# DUF1320 domain-containing protein (Marinilabiliales): antibody Fv design notes

The target was a DUF1320 domain-containing protein from Marinilabiliales.

Target sequence: MEFLTDTDLKGSISTKVLTSLRGADDVNLNEAEQLAISELATLRGRFDIDSELKQAGTSRSPEMVRMMVAITVYYLYNTVIDDEIPERISDNYSKEIKDIRAIASGKMYSTIKALTAADGTSKSKFRSGGDAPRDNHIF

Starting Fv, heavy chain (HC) and light chain (LC), each numbered sequentially: VH: QVQLQESGPGLVKPSETLSLTCTVSGGSISPHRWSWIRQPPGKGLEWIGYILGNTIAYYNPSLKSRVTISVDTSKKQFSLKLSSVTAADTAVYYCARNRKGTSISGFDIWGQGTMVTVSS VL: QSALTQPASVSGSPGQSITISCTGTSSDVGYFNYVSWYQQHPGKAPKFMIYDTSKRPSGVSNRFSGSKSGNTASLTISGLQAEDEADYYCSSRISSTTLAFGGGTKLTVL

Predicted starting complex, target first:
Amino acid sequence: MEFLTDTDLKGSISTKVLTSLRGADDVNLNEAEQLAISELATLRGRFDIDSELKQAGTSRSPEMVRMMVAITVYYLYNTVIDDEIPERISDNYSKEIKDIRAIASGKMYSTIKALTAADGTSKSKFRSGGDAPRDNHIF
Amino acid sequence: QVQLQESGPGLVKPSETLSLTCTVSGGSISPHRWSWIRQPPGKGLEWIGYILGNTIAYYNPSLKSRVTISVDTSKKQFSLKLSSVTAADTAVYYCARNRKGTSISGFDIWGQGTMVTVSS
Amino acid sequence: QSALTQPASVSGSPGQSITISCTGTSSDVGYFNYVSWYQQHPGKAPKFMIYDTSKRPSGVSNRFSGSKSGNTASLTISGLQAEDEADYYCSSRISSTTLAFGGGTKLTVL
Repeated sequence: MEFLTDTDLKGSISTKVLTSLRGADDVNLNEAEQLAISELATLRGRFDIDSELKQAGTSRSPEMVRMMVAITVYYLYNTVIDDEIPERISDNYSKEIKDIRAIASGKMYSTIKALTAADGTSKSKFRSGGDAPRDNHIF
Repeated sequence: QVQLQESGPGLVKPSETLSLTCTVSGGSISPHRWSWIRQPPGKGLEWIGYILGNTIAYYNPSLKSRVTISVDTSKKQFSLKLSSVTAADTAVYYCARNRKGTSISGFDIWGQGTMVTVSS
Repeated sequence: QSALTQPASVSGSPGQSITISCTGTSSDVGYFNYVSWYQQHPGKAPKFMIYDTSKRPSGVSNRFSGSKSGNTASLTISGLQAEDEADYYCSSRISSTTLAFGGGTKLTVL
């Protein structure tokens, strides 16, 4: 895996399940993580997702790890088995997708590092109607 | 019901780039795997590569330096580009969906195939 | 040369059972675990006949069966019929990132 570790996944699925689904040379697990990374695409315009994905260990955003675990485990099930995905796994995925949408639209705060514009201004700048209370929204 | 249709030029000049598109109807591109497969006249099937949704692609090592597979999610299409073609690239080209499961080498849905001839 | 070896041809008479083999090149890796089979009549796209070594897609006759022993998978056609005359291909994963077809087998019904 590029970002996650087995330890990150243990809180979400048992070691038995992980072993049965991960595939030869972790191919299924690595592909599931790639699909999870693709779900972060809506955040790339406002947040430095690529820098955050390069972090390791305790340097990683806990928010990023939480989202990536839930989405990766969902895709591990969804791409490997023909049966119904456990409700807990689907519910966790749906929650993180809703959070990603809320973060992308500016409706929810995120601790993920915002992108900085090439001219040094924050790409998170956004001004709402009426008075202009903030210029620091990612666009 | 998912269906696949290949489209593109039937004739390509040597040294140019072969470019084909597969249109997916009745389903979504992600999170499925989508393959290109070819068959020279009178010869066997050759797997060219697959792409996983709009993410990573894997290619047959014998073609890897010349091949690119890409996706247009909004058009529900995936495409093949094969550069620097020669007469050896003359074949019927198929698009196919890889089956879900622990084995992805099963191609459960096929296009009808399109003949591409490399000739001056 | 394909990474999966099939006989170039096999033949049988109507009503007989025949077997087509597909042999992988490496027995020490977990890649040749699940094999698929395809039937191809002249001028047509391949038809998906067997997946995951022994499972049949909906609409495929139970005359077609698949099995695997060691590094060799087998397609068996029982009660051979004239319409079974076709080319047959196996496919499998051969590394973590590479899929392959066998070279193909021409089945002749005598």

Nothing here was tested in the lab: the structures and the effects on binding all come from computer models.

## 1. HC Thr55 to Val

Owing to the mutation of HC Thr55 to Val, the complex was predicted to strengthen, and Val55 was carried into the parent sequence. Residue 55 sits in CDR-H2. Thr55 had rested against target Gln34, whereas Val55 lay against target Ser38. Elsewhere, the HC Arg33 side chain gained an H-bond to the backbone of target Thr79, and the HC Thr102 backbone gained one to target Asn28. HC Pro31 lost its contact with target Tyr75. Valine is about the size of threonine but less polar, so the gain may reflect a better fit for a nonpolar side chain at this spot.

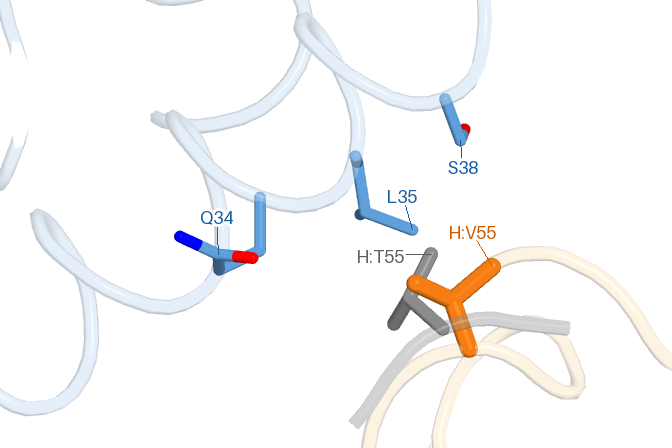
HC Thr55 (gray) changed to Val (orange), with target Gln34, Leu35 and Ser38 in blue. Here and below, any dashes link polar atoms that lie close in one sampled model; the text goes by what most predictions agree on, which may be fewer bonds.

## 2. HC Gly101 to Gln

Versus the parent sequence, HC Gly101 to Gln was predicted to bind about equally well, and the parent sequence stayed as it was. Gly101 lies in CDR-H3, where its backbone H-bonded with the backbone of target Val80. Gln101 kept that bond, and its longer side chain brought no new contact. Since the bond runs through the backbone, a polar side chain was probably just tolerated here.

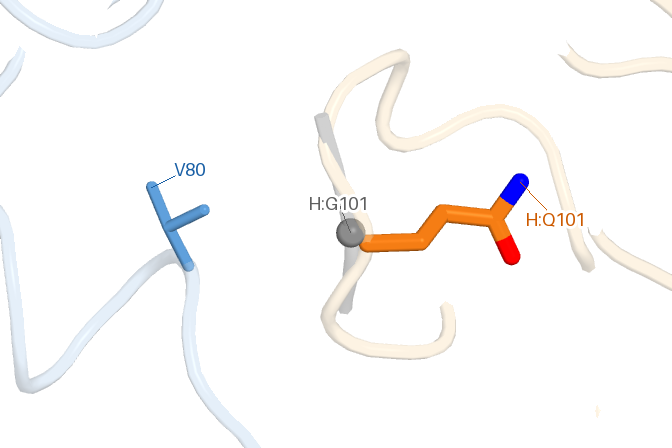
HC Gly101 to Gln, with target Val80.

## 3. HC Leu52 to Phe, Gly53 to Phe, Thr102 to Asn

The entry for this triple mutant, HC Leu52 to Phe, Gly53 to Phe and Thr102 to Asn, listed its predicted effect on binding as strongly unfavorable, and none of the three was kept. In CDR-H2, Leu52 had been in contact with target Glu31, Leu35 and Thr79, while Gly53 only came near Leu35. In CDR-H3, the Thr102 side chain H-bonded to the backbone of target Ser20, and its own backbone bonded to Asn28. With all three changed, the model could not place the binder reliably, so no new contacts can be described. Two bulky aromatic rings side by side may have been too much for the space near Leu35, but the asparagine came with them and the blame cannot be divided.

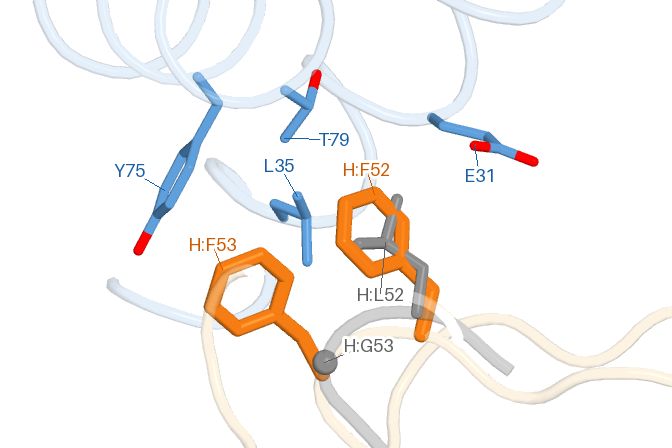
HC Leu52 to Phe and Gly53 to Phe, with target Glu31, Leu35, Thr79 and Tyr75.

## 4. HC Arg33 to Thr, Tyr50 to His, Ile104 to Gln

After HC Arg33 to Thr, Tyr50 to His and Ile104 to Gln, the candidate was predicted to show a large loss in affinity relative to the parent sequence, which was left unchanged. Arg33, in CDR-H1, had formed a salt bridge with target Glu31 and an H-bond to the backbone of Thr79. Tyr50, in CDR-H2, had H-bonded to the same Glu31. Thr33 only came close to Leu35, and His50 had no lasting contact. Ile104, in CDR-H3, was peripheral before the change, as was Gln104 after it. The binder also shifted on the target: HC Arg99 picked up a salt bridge with Asp82, but LC Asp52 ended up near that same acidic residue. Losing the positive charge opposite Glu31 is a likely contributor, though the three mutations were not separated.

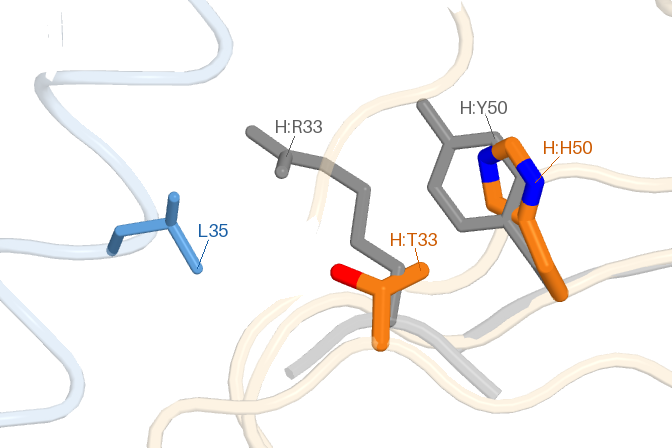
HC Arg33 to Thr and Tyr50 to His, with the old binder laid onto the new pose and target Leu35 shown.

## 5. HC Val55 to Thr, Thr102 to Ser

Owing to HC Val55 to Thr together with Thr102 to Ser, the complex was predicted to weaken, and both mutations were dropped. Thr55 went back to target Gln34 and left Ser38. Ser102 lost both of the H-bonds Thr102 had made, to the Ser20 backbone and to Asn28, and merely approached Val80. Arg33 also lost its bond to the Thr79 backbone, while HC Arg99 gained a salt bridge with Asp82. The result agrees with candidate 1, where valine was favored over threonine at 55, but Ser102 may have added to the loss.

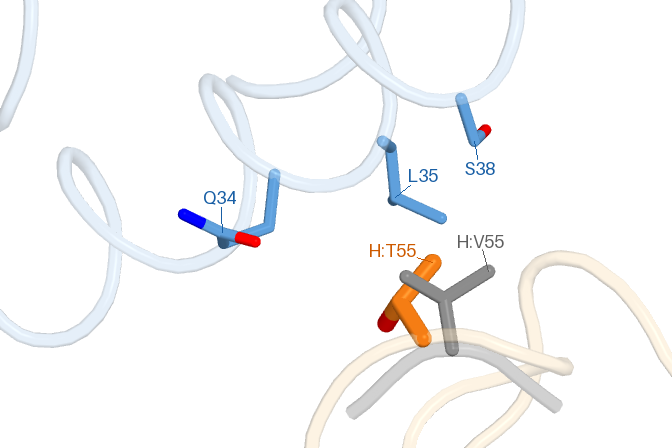
HC Val55 to Thr, with target Gln34, Leu35 and Ser38.

## 6. HC Tyr50 to Phe, Lys100 to Phe, LC Arg93 to Lys

Versus the parent sequence, HC Tyr50 to Phe, HC Lys100 to Phe and LC Arg93 to Lys were together predicted to bind far worse, and the parent sequence stood. Tyr50 had H-bonded to target Glu31. In CDR-H3, the Lys100 side chain had H-bonded to the backbone of Asn78 and lain along Thr79, Ile81 and Asp82. LC Arg93, in CDR-L3, had leaned on Val27. The mutant gave no trustworthy pose. Phenylalanine can replace neither the hydroxyl of tyrosine nor the charge of lysine, which may explain part of the loss, but the contribution of each mutation is unknown.

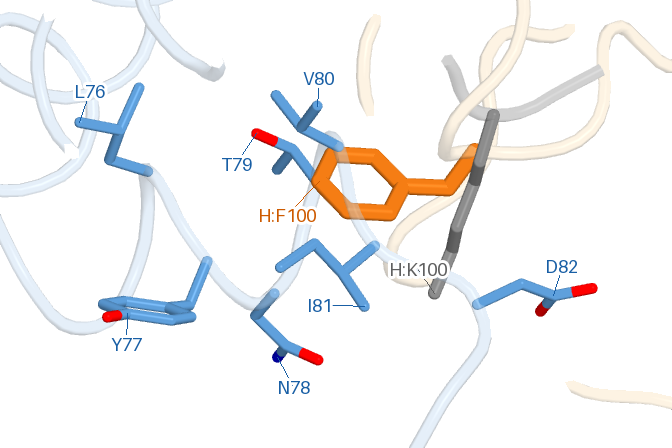
HC Lys100 to Phe laid onto the earlier pose, with target Leu76, Tyr77, Asn78, Thr79, Val80, Ile81 and Asp82.

## 7. HC Arg33 to Tyr, Gly101 to Glu, Thr102 to Asn

The entry for HC Arg33 to Tyr, Gly101 to Glu and Thr102 to Asn listed its predicted effect on binding as severely unfavorable, and nothing was carried forward. The mutations touched the Arg33 salt bridge with target Glu31, the backbone pairing of Gly101 with Val80, and the Thr102 bonds to Ser20 and Asn28. The model lost its grip on how the mutant would sit. Tyrosine has no positive charge to offer Glu31, a plausible but unisolated cause.

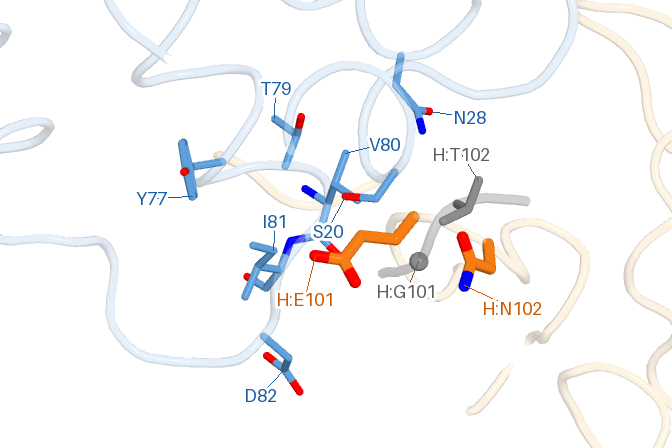
HC Gly101 to Glu and Thr102 to Asn laid onto the earlier pose, with target Ser20, Asn28, Tyr77, Thr79, Val80, Ile81 and Asp82.

## 8. HC Pro31 to Tyr, Tyr50 to Arg, Tyr58 to Asn

After HC Pro31 to Tyr, Tyr50 to Arg and Tyr58 to Asn, the candidate was predicted to show a gain in affinity over the parent sequence, and all three mutations were adopted. In CDR-H1, Pro31 had touched only target Asn78. Tyr31 H-bonded to Tyr74 and also lay against Tyr74, Tyr75 and Asn78. In CDR-H2, Arg50 replaced the tyrosine's H-bond to Glu31 with a salt bridge, while Asn58 gave up most of Tyr58's contact with Glu31. LC Arg93 gained a salt bridge with Asp25, and HC Lys100 gained an H-bond to the Ile81 backbone. An aromatic residue facing tyrosines and a positive charge facing Glu31 both make chemical sense, but the gain belongs to the set.

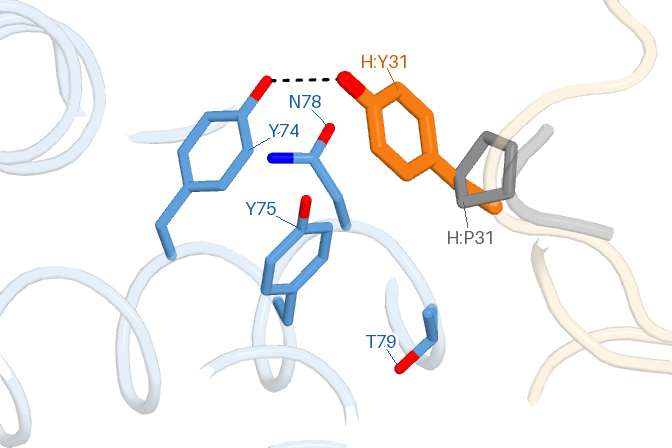
HC Pro31 to Tyr, with target Tyr74, Tyr75, Asn78 and Thr79.

## 9. HC Tyr31 to Leu, Ile56 to Lys

Owing to HC Tyr31 to Leu and Ile56 to Lys, the complex was predicted to weaken drastically, and neither mutation was kept. Tyr31 had the contacts described above, and Ile56, in CDR-H2, had rested against target Glu31, Gln34 and Leu35. No dependable pose came out of the model. Lysine at 56 would put a charge where a nonpolar side chain had met Leu35, a possible reason that the pairing with Leu31 leaves unproven.

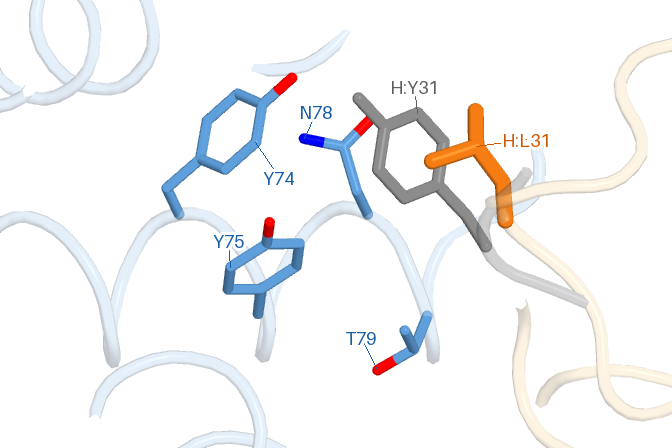
HC Tyr31 to Leu laid onto the earlier pose, with target Tyr74, Tyr75, Asn78 and Thr79.

## 10. HC Tyr31 to Leu, Lys100 to Leu, Thr102 to Ala

Versus the parent sequence, HC Tyr31 to Leu, Lys100 to Leu and Thr102 to Ala were predicted to bind worse, and they were set aside. Leu31 still touched target Tyr75, Asn78 and Thr79 but lost Tyr74 and its H-bond. Leu100 kept only Asp82, losing the H-bonds to the Asn78 and Ile81 backbones. Ala102 made a backbone H-bond to Asn28. Swapping polar side chains for nonpolar ones probably cost these H-bonds, though the share of each mutation is unclear.

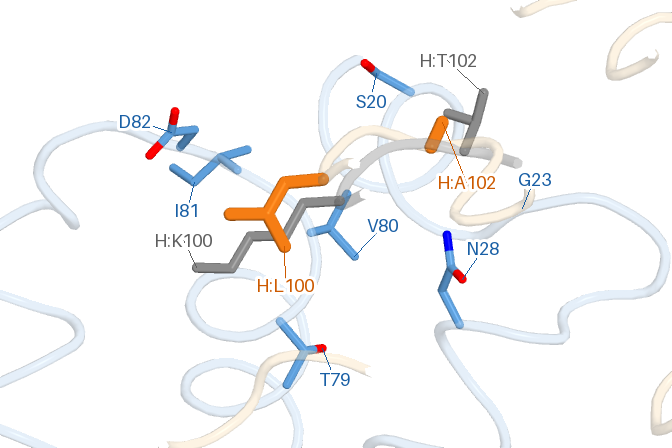
HC Lys100 to Leu and Thr102 to Ala, with target Ser20, Gly23, Asn28, Thr79, Val80, Ile81 and Asp82.

## 11. HC Ile56 to Leu, Gly101 to Pro, LC Tyr34 to Trp

The entry for HC Ile56 to Leu, HC Gly101 to Pro and LC Tyr34 to Trp listed its predicted effect on binding as highly unfavorable, and the parent sequence was retained. Ile56 had lain against target Glu31, Gln34 and Leu35, Gly101 had paired with the Val80 backbone, and LC Tyr34, in CDR-L1, had sat near Ala24. The mutant's position on the target could not be modelled with confidence. Proline stiffens the backbone, which may not suit a residue that binds through its backbone, but the other two mutations remain possible causes.

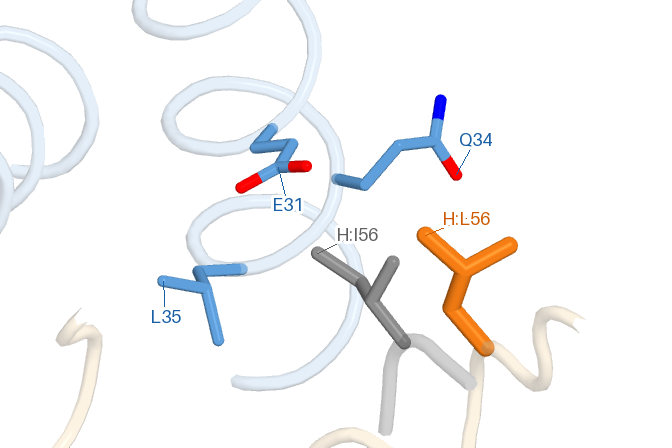
HC Ile56 to Leu, with target Glu31, Gln34 and Leu35.

## 12. HC Arg33 to Glu, Gly101 to Lys

After HC Arg33 to Glu and Gly101 to Lys, the candidate was predicted to show a very large loss in affinity relative to the parent sequence, and both mutations were rejected. Arg33 had held target Glu31 by a salt bridge and H-bonded to Asn28 and to the Thr79 backbone. Gly101 had kept its backbone pairing with Val80. Again the model offered no reliable pose. Glutamate at 33 would set like charges against each other at Glu31, the likeliest problem, although Lys101 was not tested alone.

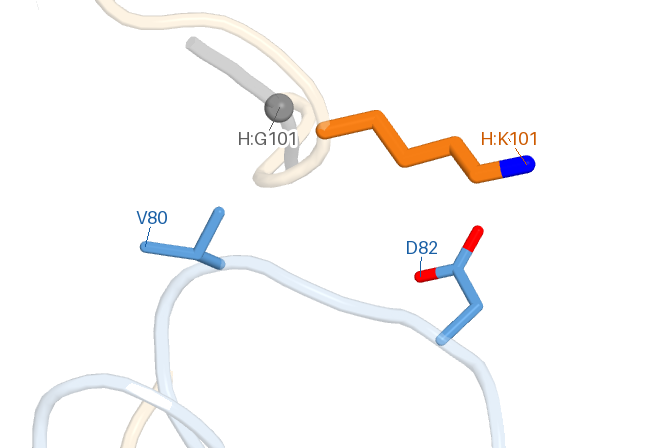
HC Gly101 to Lys, with target Val80 and Asp82.

## 13. LC Gly30 to Lys

Owing to LC Gly30 to Lys, the complex was predicted to stay about as strong as before, and the mutation was not carried forward. Gly30, in CDR-L1, had no lasting contact with the target. Lys30 formed a salt bridge with target Asp25, and LC Tyr31 regained contact with Ala24. In exchange, LC Arg93 lost its own salt bridge with Asp25, and HC Lys100 lost its bond to the Ile81 backbone. One positive charge seems to have replaced another at Asp25, which would fit the lack of net change.

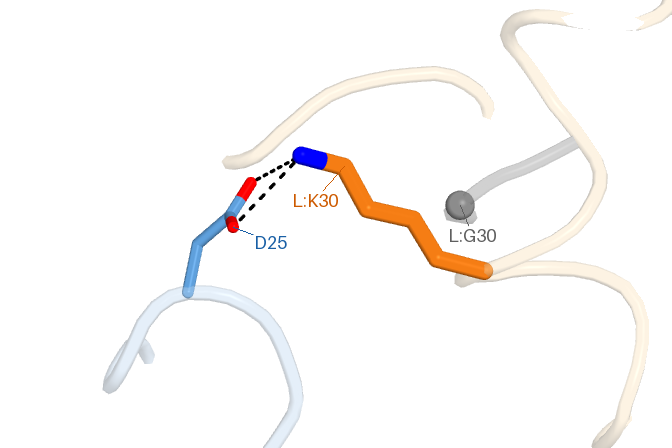
LC Gly30 to Lys, with the old binder laid onto the new pose and target Asp25 shown.

## 14. HC Gly53 to Gln, Ile56 to Val

Versus the parent sequence, HC Gly53 to Gln with Ile56 to Val was predicted to bind better, and both mutations were adopted. Gly53 had only come near target Leu35, while Gln53 lay firmly against it. Val56 kept Glu31 and Leu35 but let go of Gln34. LC Arg93 gained an H-bond to the Ala24 backbone, and HC Leu52 lost its contact with Glu31. The longer side chain at 53 probably helped cover Leu35, though the two mutations were never separated.

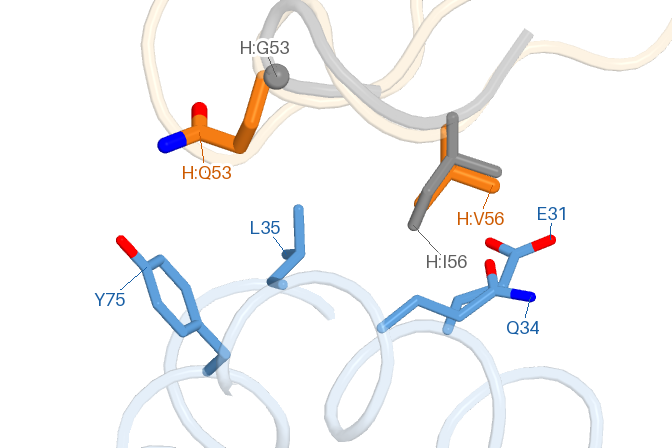
HC Ile56 to Val and Gly53 to Gln, with target Glu31, Gln34, Leu35 and Tyr75.

## Final sequence

Candidate 14 was the best overall, predicted to bind far better than the starting Fv. It carried six mutations, all in the HC: Pro31 to Tyr, Tyr50 to Arg, Gly53 to Gln, Thr55 to Val, Ile56 to Val and Tyr58 to Asn.

Final Fv: VH: QVQLQESGPGLVKPSETLSLTCTVSGGSISYHRWSWIRQPPGKGLEWIGRILQNVVANYNPSLKSRVTISVDTSKKQFSLKLSSVTAADTAVYYCARNRKGTSISGFDIWGQGTMVTVSS VL: QSALTQPASVSGSPGQSITISCTGTSSDVGYFNYVSWYQQHPGKAPKFMIYDTSKRPSGVSNRFSGSKSGNTASLTISGLQAEDEADYYCSSRISSTTLAFGGGTKLTVL

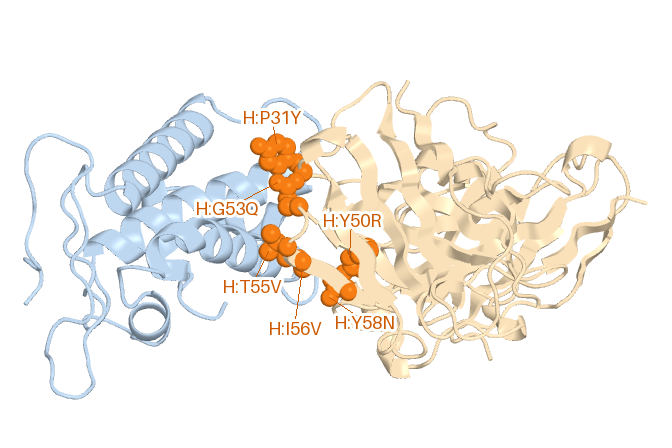
The whole final complex, with the target in pale blue, the binder in pale orange and the side chains that differ from the start as orange spheres.

## What this target wants from a binder

The predictions favored positive charge facing target Glu31. HC Arg33 served there throughout, and every set that replaced it, with Thr, Tyr or Glu, was predicted to do far worse. Arg50 joined it in a successful set, while His and Phe at 50 appeared only in failing ones.

Around target Leu35 and Ser38, CDR-H2 did best with modest side chains. Val55 has the clearest support, having been tested alone. Gln53 and Val56 succeeded as a pair, whereas Phe53, Lys56 and Leu56 each appeared in sets that lost the pose.

At HC 31, tyrosine suited target Tyr74 and Tyr75, and both sets with Leu31 lost ground. In CDR-H3, the predictions favored keeping Lys100, which reaches the target backbone around Asn78, and Thr102, since every set that changed either was predicted to be worse. Gly101 works through its backbone: Gln was neutral there, but sets with Glu, Lys or Pro failed.

On the LC, a positive charge near target Asp25 looked compatible, but adding Lys30 brought no predicted gain. Only Val55, Gln101 and Lys30 were judged alone, so the other preferences are best read as leads for single-mutation tests.